Student: The target is a bacterial DUF721 domain-containing protein: MKNNDHKKNKPQPISGVIGKIMSSFGISKTYHGWMVVEKWSEIVGKELAQRSKAIRFEDGILYVAVTDDAWRQEISMKSDEIISQIHSYPFGRSTKQIRLLKH

The starting nanobody is: QVQLQESGGGLVQAGGSLRLSCAASGGNLRLFTMAWFRQAPGKAREFAAGIRLSSGSTDYEDSVKGRFTISRDNAKNTMYLQMNSLKPEDTAVYYCAASVYIFISSLSRPENYNYWGKGTQVTVSS

This is the structural model for those sequences.
Amino acid sequence: MKNNDHKKNKPQPISGVIGKIMSSFGISKTYHGWMVVEKWSEIVGKELAQRSKAIRFEDGILYVAVTDDAWRQEISMKSDEIISQIHSYPFGRSTKQIRLLKH
Amino acid sequence: QVQLQESGGGLVQAGGSLRLSCAASGGNLRLFTMAWFRQAPGKAREFAAGIRLSSGSTDYEDSVKGRFTISRDNAKNTMYLQMNSLKPEDTAVYYCAASVYIFISSLSRPENYNYWGKGTQVTVSS
């Protein structure tokens, strides 16, 4: 399995005070996706977060690492429900699909 | 913003029956699990019964197995607890609880529940 070369150049959250000021007039999809990654455990609960890790967001796709094959199948079968749960958060609306990675 | 409203509590003689209801309203989140917990005077809140809303699978505390039946009516967004063969030790405030988490392994853990009702008193006289 080969990772995509989609790279974003936006600064990470440590520079976030300036980013918050600049984004108050137009929040980027990258910042919103980053919030889903940061809030993964809160959004999906402790049990799923112990078996999976949201690792990045790019172009509407949330990348989630799931090492266990059985858990990856279970999460895949519930992806529409997980996306709906992500959408209940204002920052989650830009997430269009989940892509599961083995590692 | 999900609000849970219990009803159906009351006073009943030992050996009698009651049916509790919990209506869920408000909020835009899908609920995946609902449960009844109970708290007797001077005791910790404890699990009584739980149900996974999509599969219908249930779990019960040992002391109520065979006497209590949890069920749901998805059209009314309502969960029920049928309590038969009631005993004085069933006397407690019964709380409805609901979870938005898609994956939980145990229905009996209170920390798995995001929303709680205010409770309804059940009193079983001997």

All structures and outcomes here come from computation, not from experiment.

Numbering each chain sequentially, the first round is Tyr101His/Leu107Ile in the binder's CDR3. What happens?

Tutor: Tyr101 rests against the target's Val44 and Gly45, while Leu107 has no consistent partner. The pair scores below the starting design, which remains the parent. The variant cannot be placed reliably, so contacts offer no explanation.

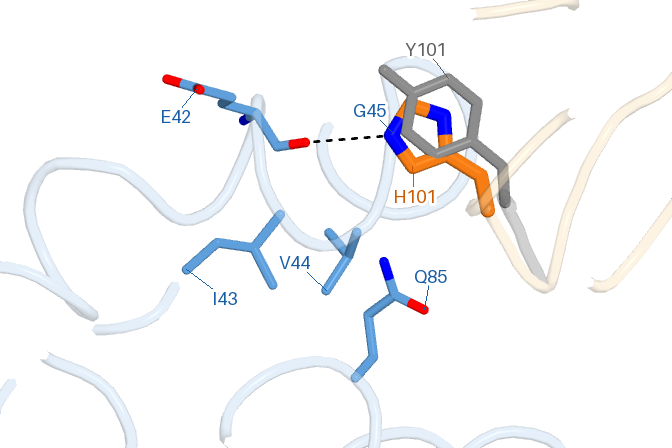
Tyr101His near target Val44 and Gly45, with the old side chain gray, the new one orange and target residues blue. These views use one predicted model apiece and draw its polar contacts as dashes; the description keeps to bonds found in a majority of the models.

Student: What about Tyr101Ala, removing that ring from Val44 and Gly45?

Tutor: It comes out ahead and becomes the parent. Alanine only grazes the target from Glu42 to Gly45. The binder's Asn28 and Arg30 gain backbone hydrogen bonds to target Ser88 and Gln85, while its Ser105 loses one to Glu47. A small residue may let the loops settle better.

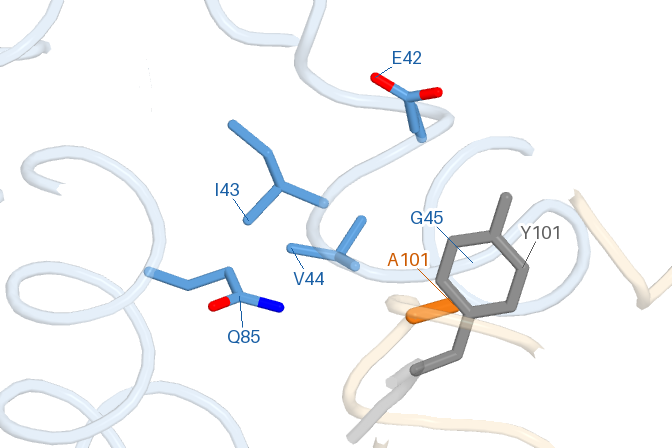
Tyr101Ala beside target Glu42, Ile43, Val44 and Gly45.

Student: And Asn28Asp/Phe103Ile?

Tutor: Asn28, in CDR1, has that bond to Ser88. Phe103, in CDR3, bonds backbone to backbone with target Val44 and nestles against Leu48, Glu74, Lys78 and Ile82. The pair ranks far worse, with no dependable pose. Losing the ring could leave that surface poorly filled, but neither mutation is isolated.

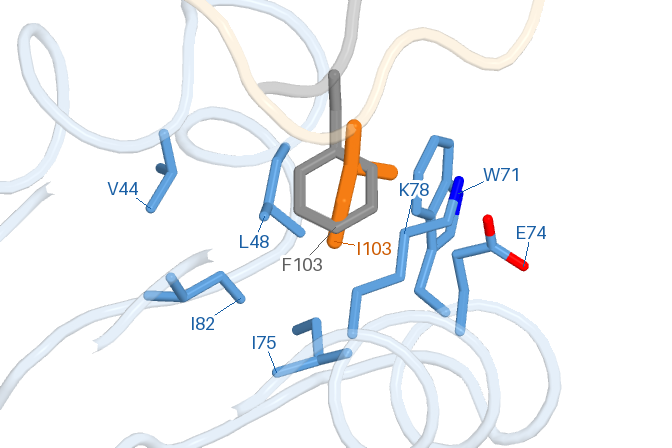
Phe103Ile among target Val44, Leu48, Lys78 and Ile82.

Student: How does Ala101His/Ile102Pro fare?

Tutor: Ala101 makes little contact, but Ile102 lies against target Glu81 and Ile82 and shares a main-chain hydrogen bond with Ile43. The calculation strongly disfavors the pair and finds no convincing placement. Proline lacks a backbone NH and histidine restores bulk at 101, so either could be responsible.

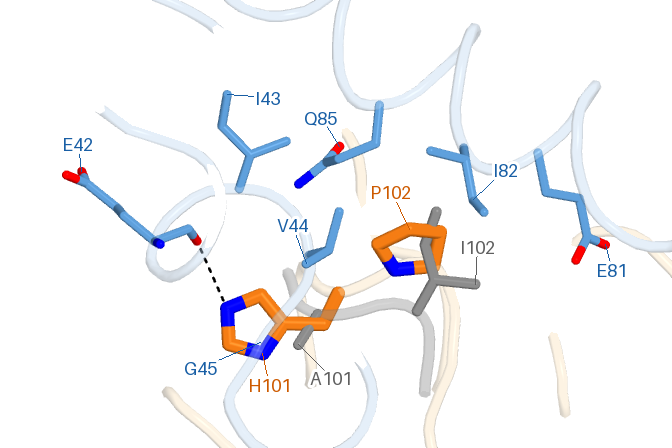
Ala101His/Ile102Pro near target Ile43, Glu81 and Ile82.

Student: What does Arg30Val do in CDR1?

Tutor: Arg30 forms a salt bridge with target Glu81, besides its backbone bond to Gln85. Valine comes out behind. The backbone bond survives and the binder's Phe32 now leans on Gln85, so the missing charge pair is the likely cost.

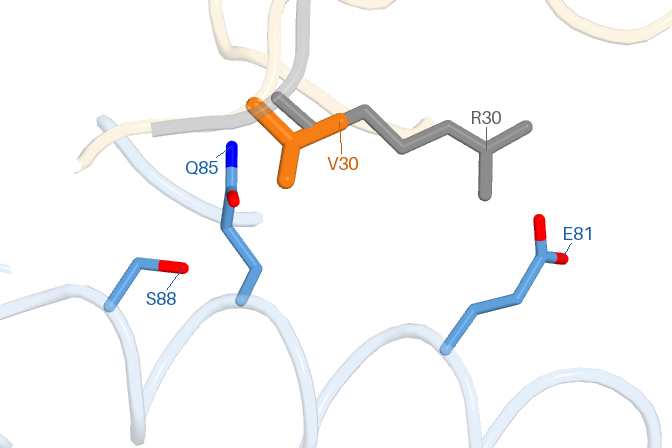
Arg30Val with target Glu81, Gln85 and Ser88.

Student: And Arg30Leu, replacing the same partner of Glu81?

Tutor: It scores far below the parent. Leucine touches target Ser84 and Gln85 but cannot form the salt bridge. The binder also loses Val100's contact with Glu42 and Glu111's backbone bond to Lys46, which may explain the larger drop.

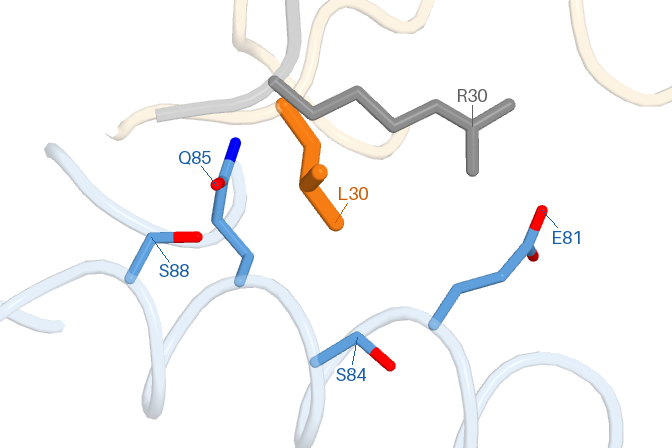
Arg30Leu with target Glu81, Ser84 and Gln85.

Student: What comes of Ala101Phe/Asn114Arg?

Tutor: Both old residues, in CDR3, merely brush the target around Glu42. This variant ranks far worse, and its pose is uncertain. Crowding at 101 would fit the earlier rounds, though Arg114 may contribute.

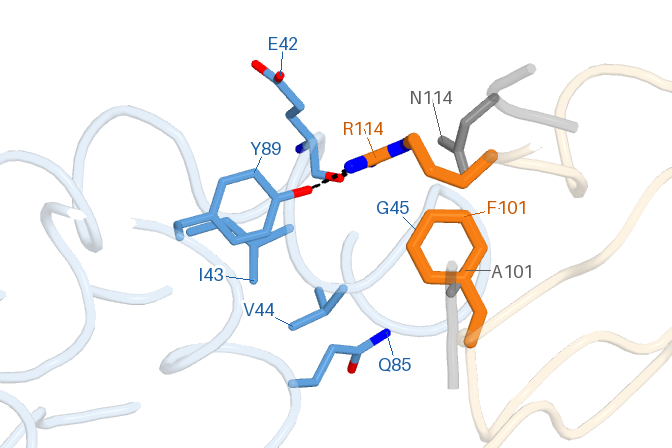
Ala101Phe/Asn114Arg near target Glu42, Val44 and Tyr89.

Student: What about Ile102Thr alone?

Tutor: Ile102 sits against Glu81 and Ile82 on a target helix. Threonine comes out far behind, with no trustworthy placement. A shorter, polar side chain probably covers this partly hydrophobic patch poorly.

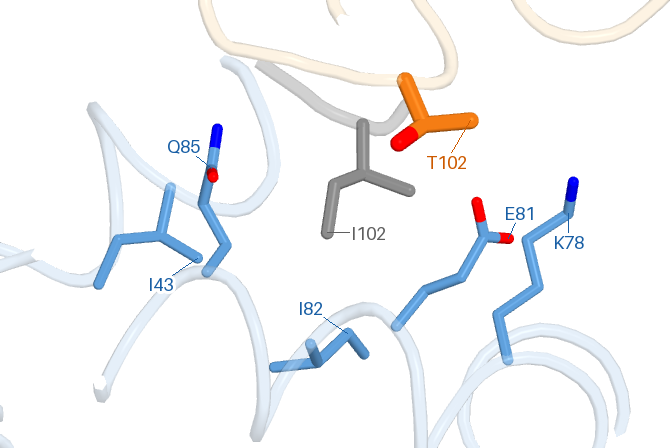
Ile102Thr laid onto the parent's pose, near target Ile43, Glu81 and Ile82.

Student: How about Phe32Arg in CDR1?

Tutor: Phe32 only skims target Glu81 and Gln85. Arginine is favored by the calculation and carried forward. It lies along Gln85 and takes over the Glu81 salt bridge from Arg30, which now hydrogen-bonds to target Ser84. The binder's Asn114 gains contact with Glu42, while its Asn28 loses the Ser88 bond. Position 32 seems a better place from which to reach Glu81.

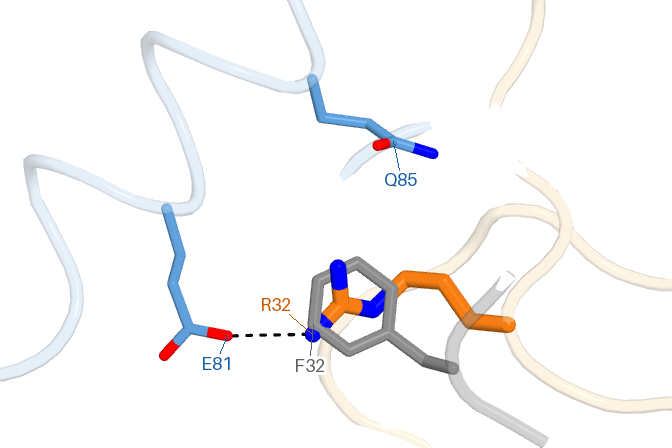
Phe32Arg beside target Glu81 and Gln85.

Student: On that parent, what does Arg30Ala/Tyr115Asn do?

Tutor: Arg30 bonds to target Ser84 and Gln85, and Tyr115, in CDR3, to Glu42. The pair ranks about level, so the parent stays. Ala30 keeps the backbone bond to Gln85, while Asn115 finds no lasting contact. New hydrogen bonds from the binder's Asn28 to Ser88 and Tyr89 may offset the losses.

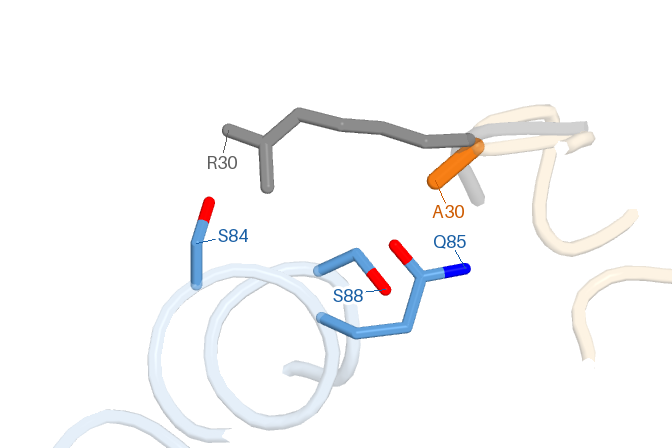
Arg30Ala with target Ser84, Gln85 and Ser88.

Student: And Tyr115Gly, removing the side chain that bonds to Glu42?

Tutor: It scores about the same and is not kept. Glycine makes no stable contact, suggesting that this hydrogen bond adds little.

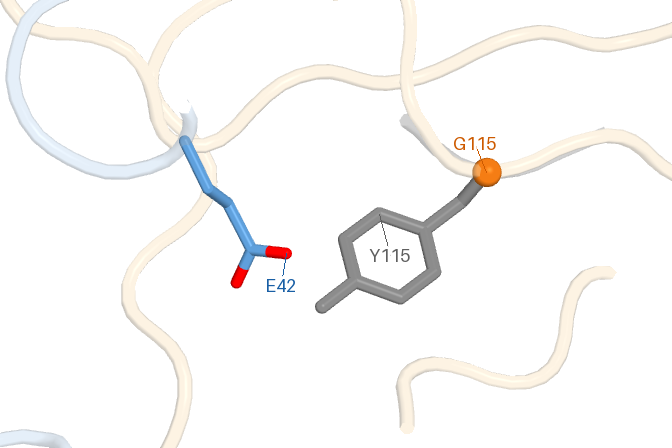
Tyr115Gly near target Glu42.

Student: What happens with Arg30Ile?

Tutor: Arg30 still has its bonds to Ser84 and Gln85. The prediction is roughly a tie, leaving the parent unchanged. Isoleucine keeps the backbone bond and rests on target Ser84, Gln85 and Ser88. Unlike valine and leucine earlier, it removes no salt bridge, so Arg32 has probably made this position more tolerant.

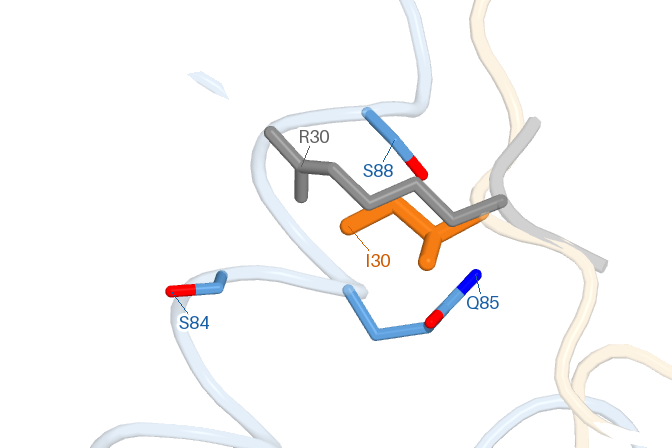
Arg30Ile with target Ser84, Gln85 and Ser88.

Student: How does Asn28Ser/Phe103Tyr fare?

Tutor: Asn28 now hardly reaches target Ser88, while Phe103 contacts Val44, Leu48, Trp71, Glu74, Lys78 and Ile82. The pair ranks better and becomes the parent. Ser28 hydrogen-bonds to the backbone of Ser88. Tyr103 keeps the main-chain bond with Val44 but lies against Glu47 and Leu48, and the binder's Ile102 gains contact with Lys78. The benefit could come from either mutation or both.

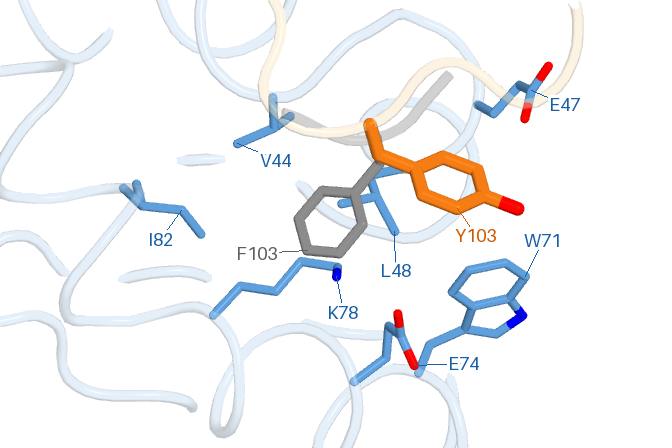
Phe103Tyr among target Val44, Glu47, Leu48 and Trp71.

Student: And Tyr103Lys, replacing the ring beside Glu47 and Leu48?

Tutor: It is strongly disfavored, and no reliable pose emerges. Despite the nearby glutamates, a flexible, charged chain apparently cannot stand in for a flat aromatic ring.

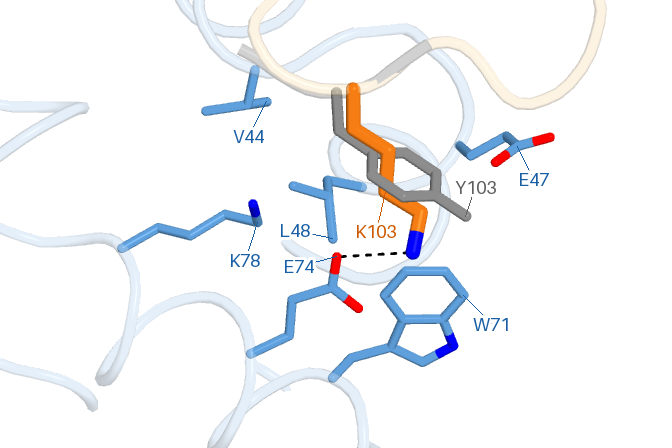
Tyr103Lys near target Glu47, Leu48 and Glu74.

Student: What about Ser28His/Glu111Tyr?

Tutor: Ser28 bonds to target Ser88, and the backbone of Glu111, in CDR3, to Lys46. The pair comes out about even and is not carried forward. His28 loses its bond, while Tyr111 keeps the backbone bond, leans on Lys46 and hydrogen-bonds to target Gln50. Loss and gain may cancel.

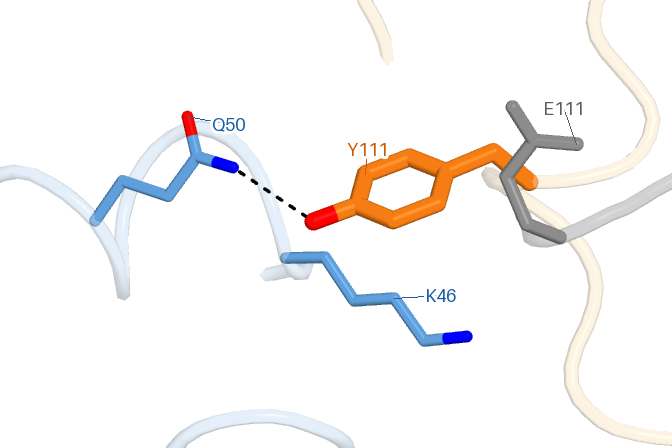
Glu111Tyr with target Lys46 and Gln50.

Student: What does Val100Thr do in CDR3?

Tutor: Val100 rests on target Glu42 and bonds through its backbone to Gln85. Threonine scores far below the parent. It keeps that bond and adds one to the backbone of Glu42, but the packing of positions 100 and 115 against Glu42 is lost. Perhaps the new bond does not repay stripping water from a hydroxyl, though the contacts hardly explain so large a drop.

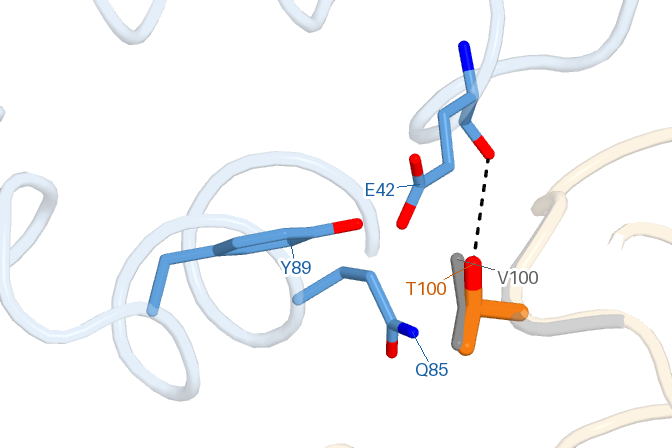
Val100Thr with target Glu42, Gln85 and Tyr89.

Student: And Arg32Phe?

Tutor: Arg32 pairs with target Glu81 and lies along Gln85. The reversal ranks far worse. Phenylalanine still touches Gln85, but the salt bridge disappears, as do Arg30's bond to the Ser84 side chain and Tyr115's to Glu42. This supports the inference that Glu81 needs a positive partner.

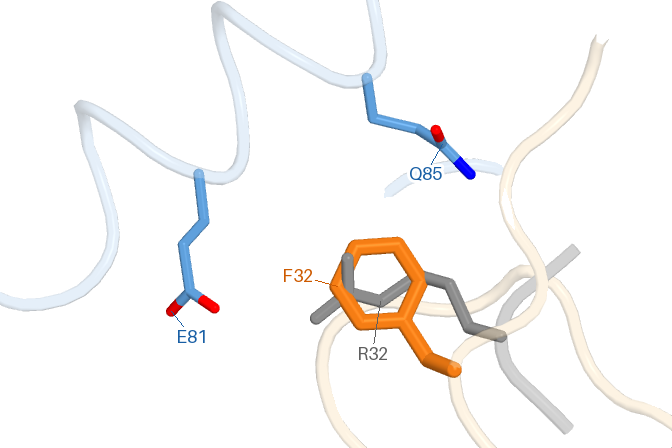
Arg32Phe beside target Glu81 and Gln85.

Student: Which design is best overall?

Tutor: Asn28Ser/Phe32Arg/Tyr101Ala/Phe103Tyr ranks far better than the start, with moderate confidence in its predicted interface. Its sequence is: QVQLQESGGGLVQAGGSLRLSCAASGGSLRLRTMAWFRQAPGKAREFAAGIRLSSGSTDYEDSVKGRFTISRDNAKNTMYLQMNSLKPEDTAVYYCAASVAIYISSLSRPENYNYWGKGTQVTVSS

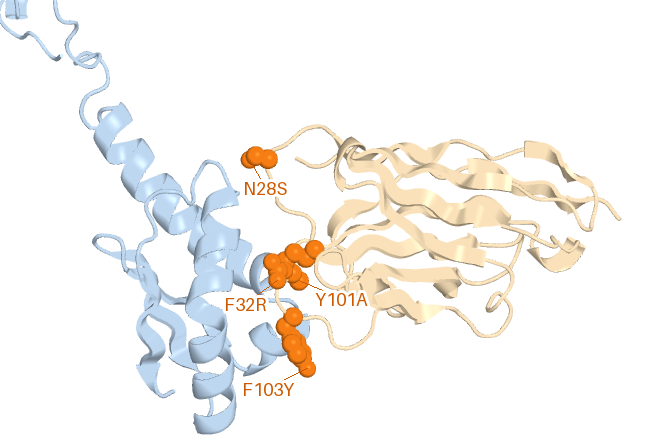
The final complex, with the target pale blue, the binder pale orange and side chains that differ from the start as orange spheres.

Student: What does this target want from a binder?

Tutor: The predictions favor a CDR3 whose backbone at 102 and 103 pairs with target Ile43 and Val44. It does best with nonpolar valine at 100, small alanine at 101, hydrophobic isoleucine at 102 and an aromatic ring at 103. In CDR1 they favor arginine at 32, facing target Glu81. Serine at 28 and tyrosine at 103 are supported only as a pair.

With Arg32 present, binder positions 30 and 115 tolerate the substitutions tried. The predictions argue against bulk at 101, threonine at 100 or 102, losing the ring at 103, and leaving Glu81 without a positive partner.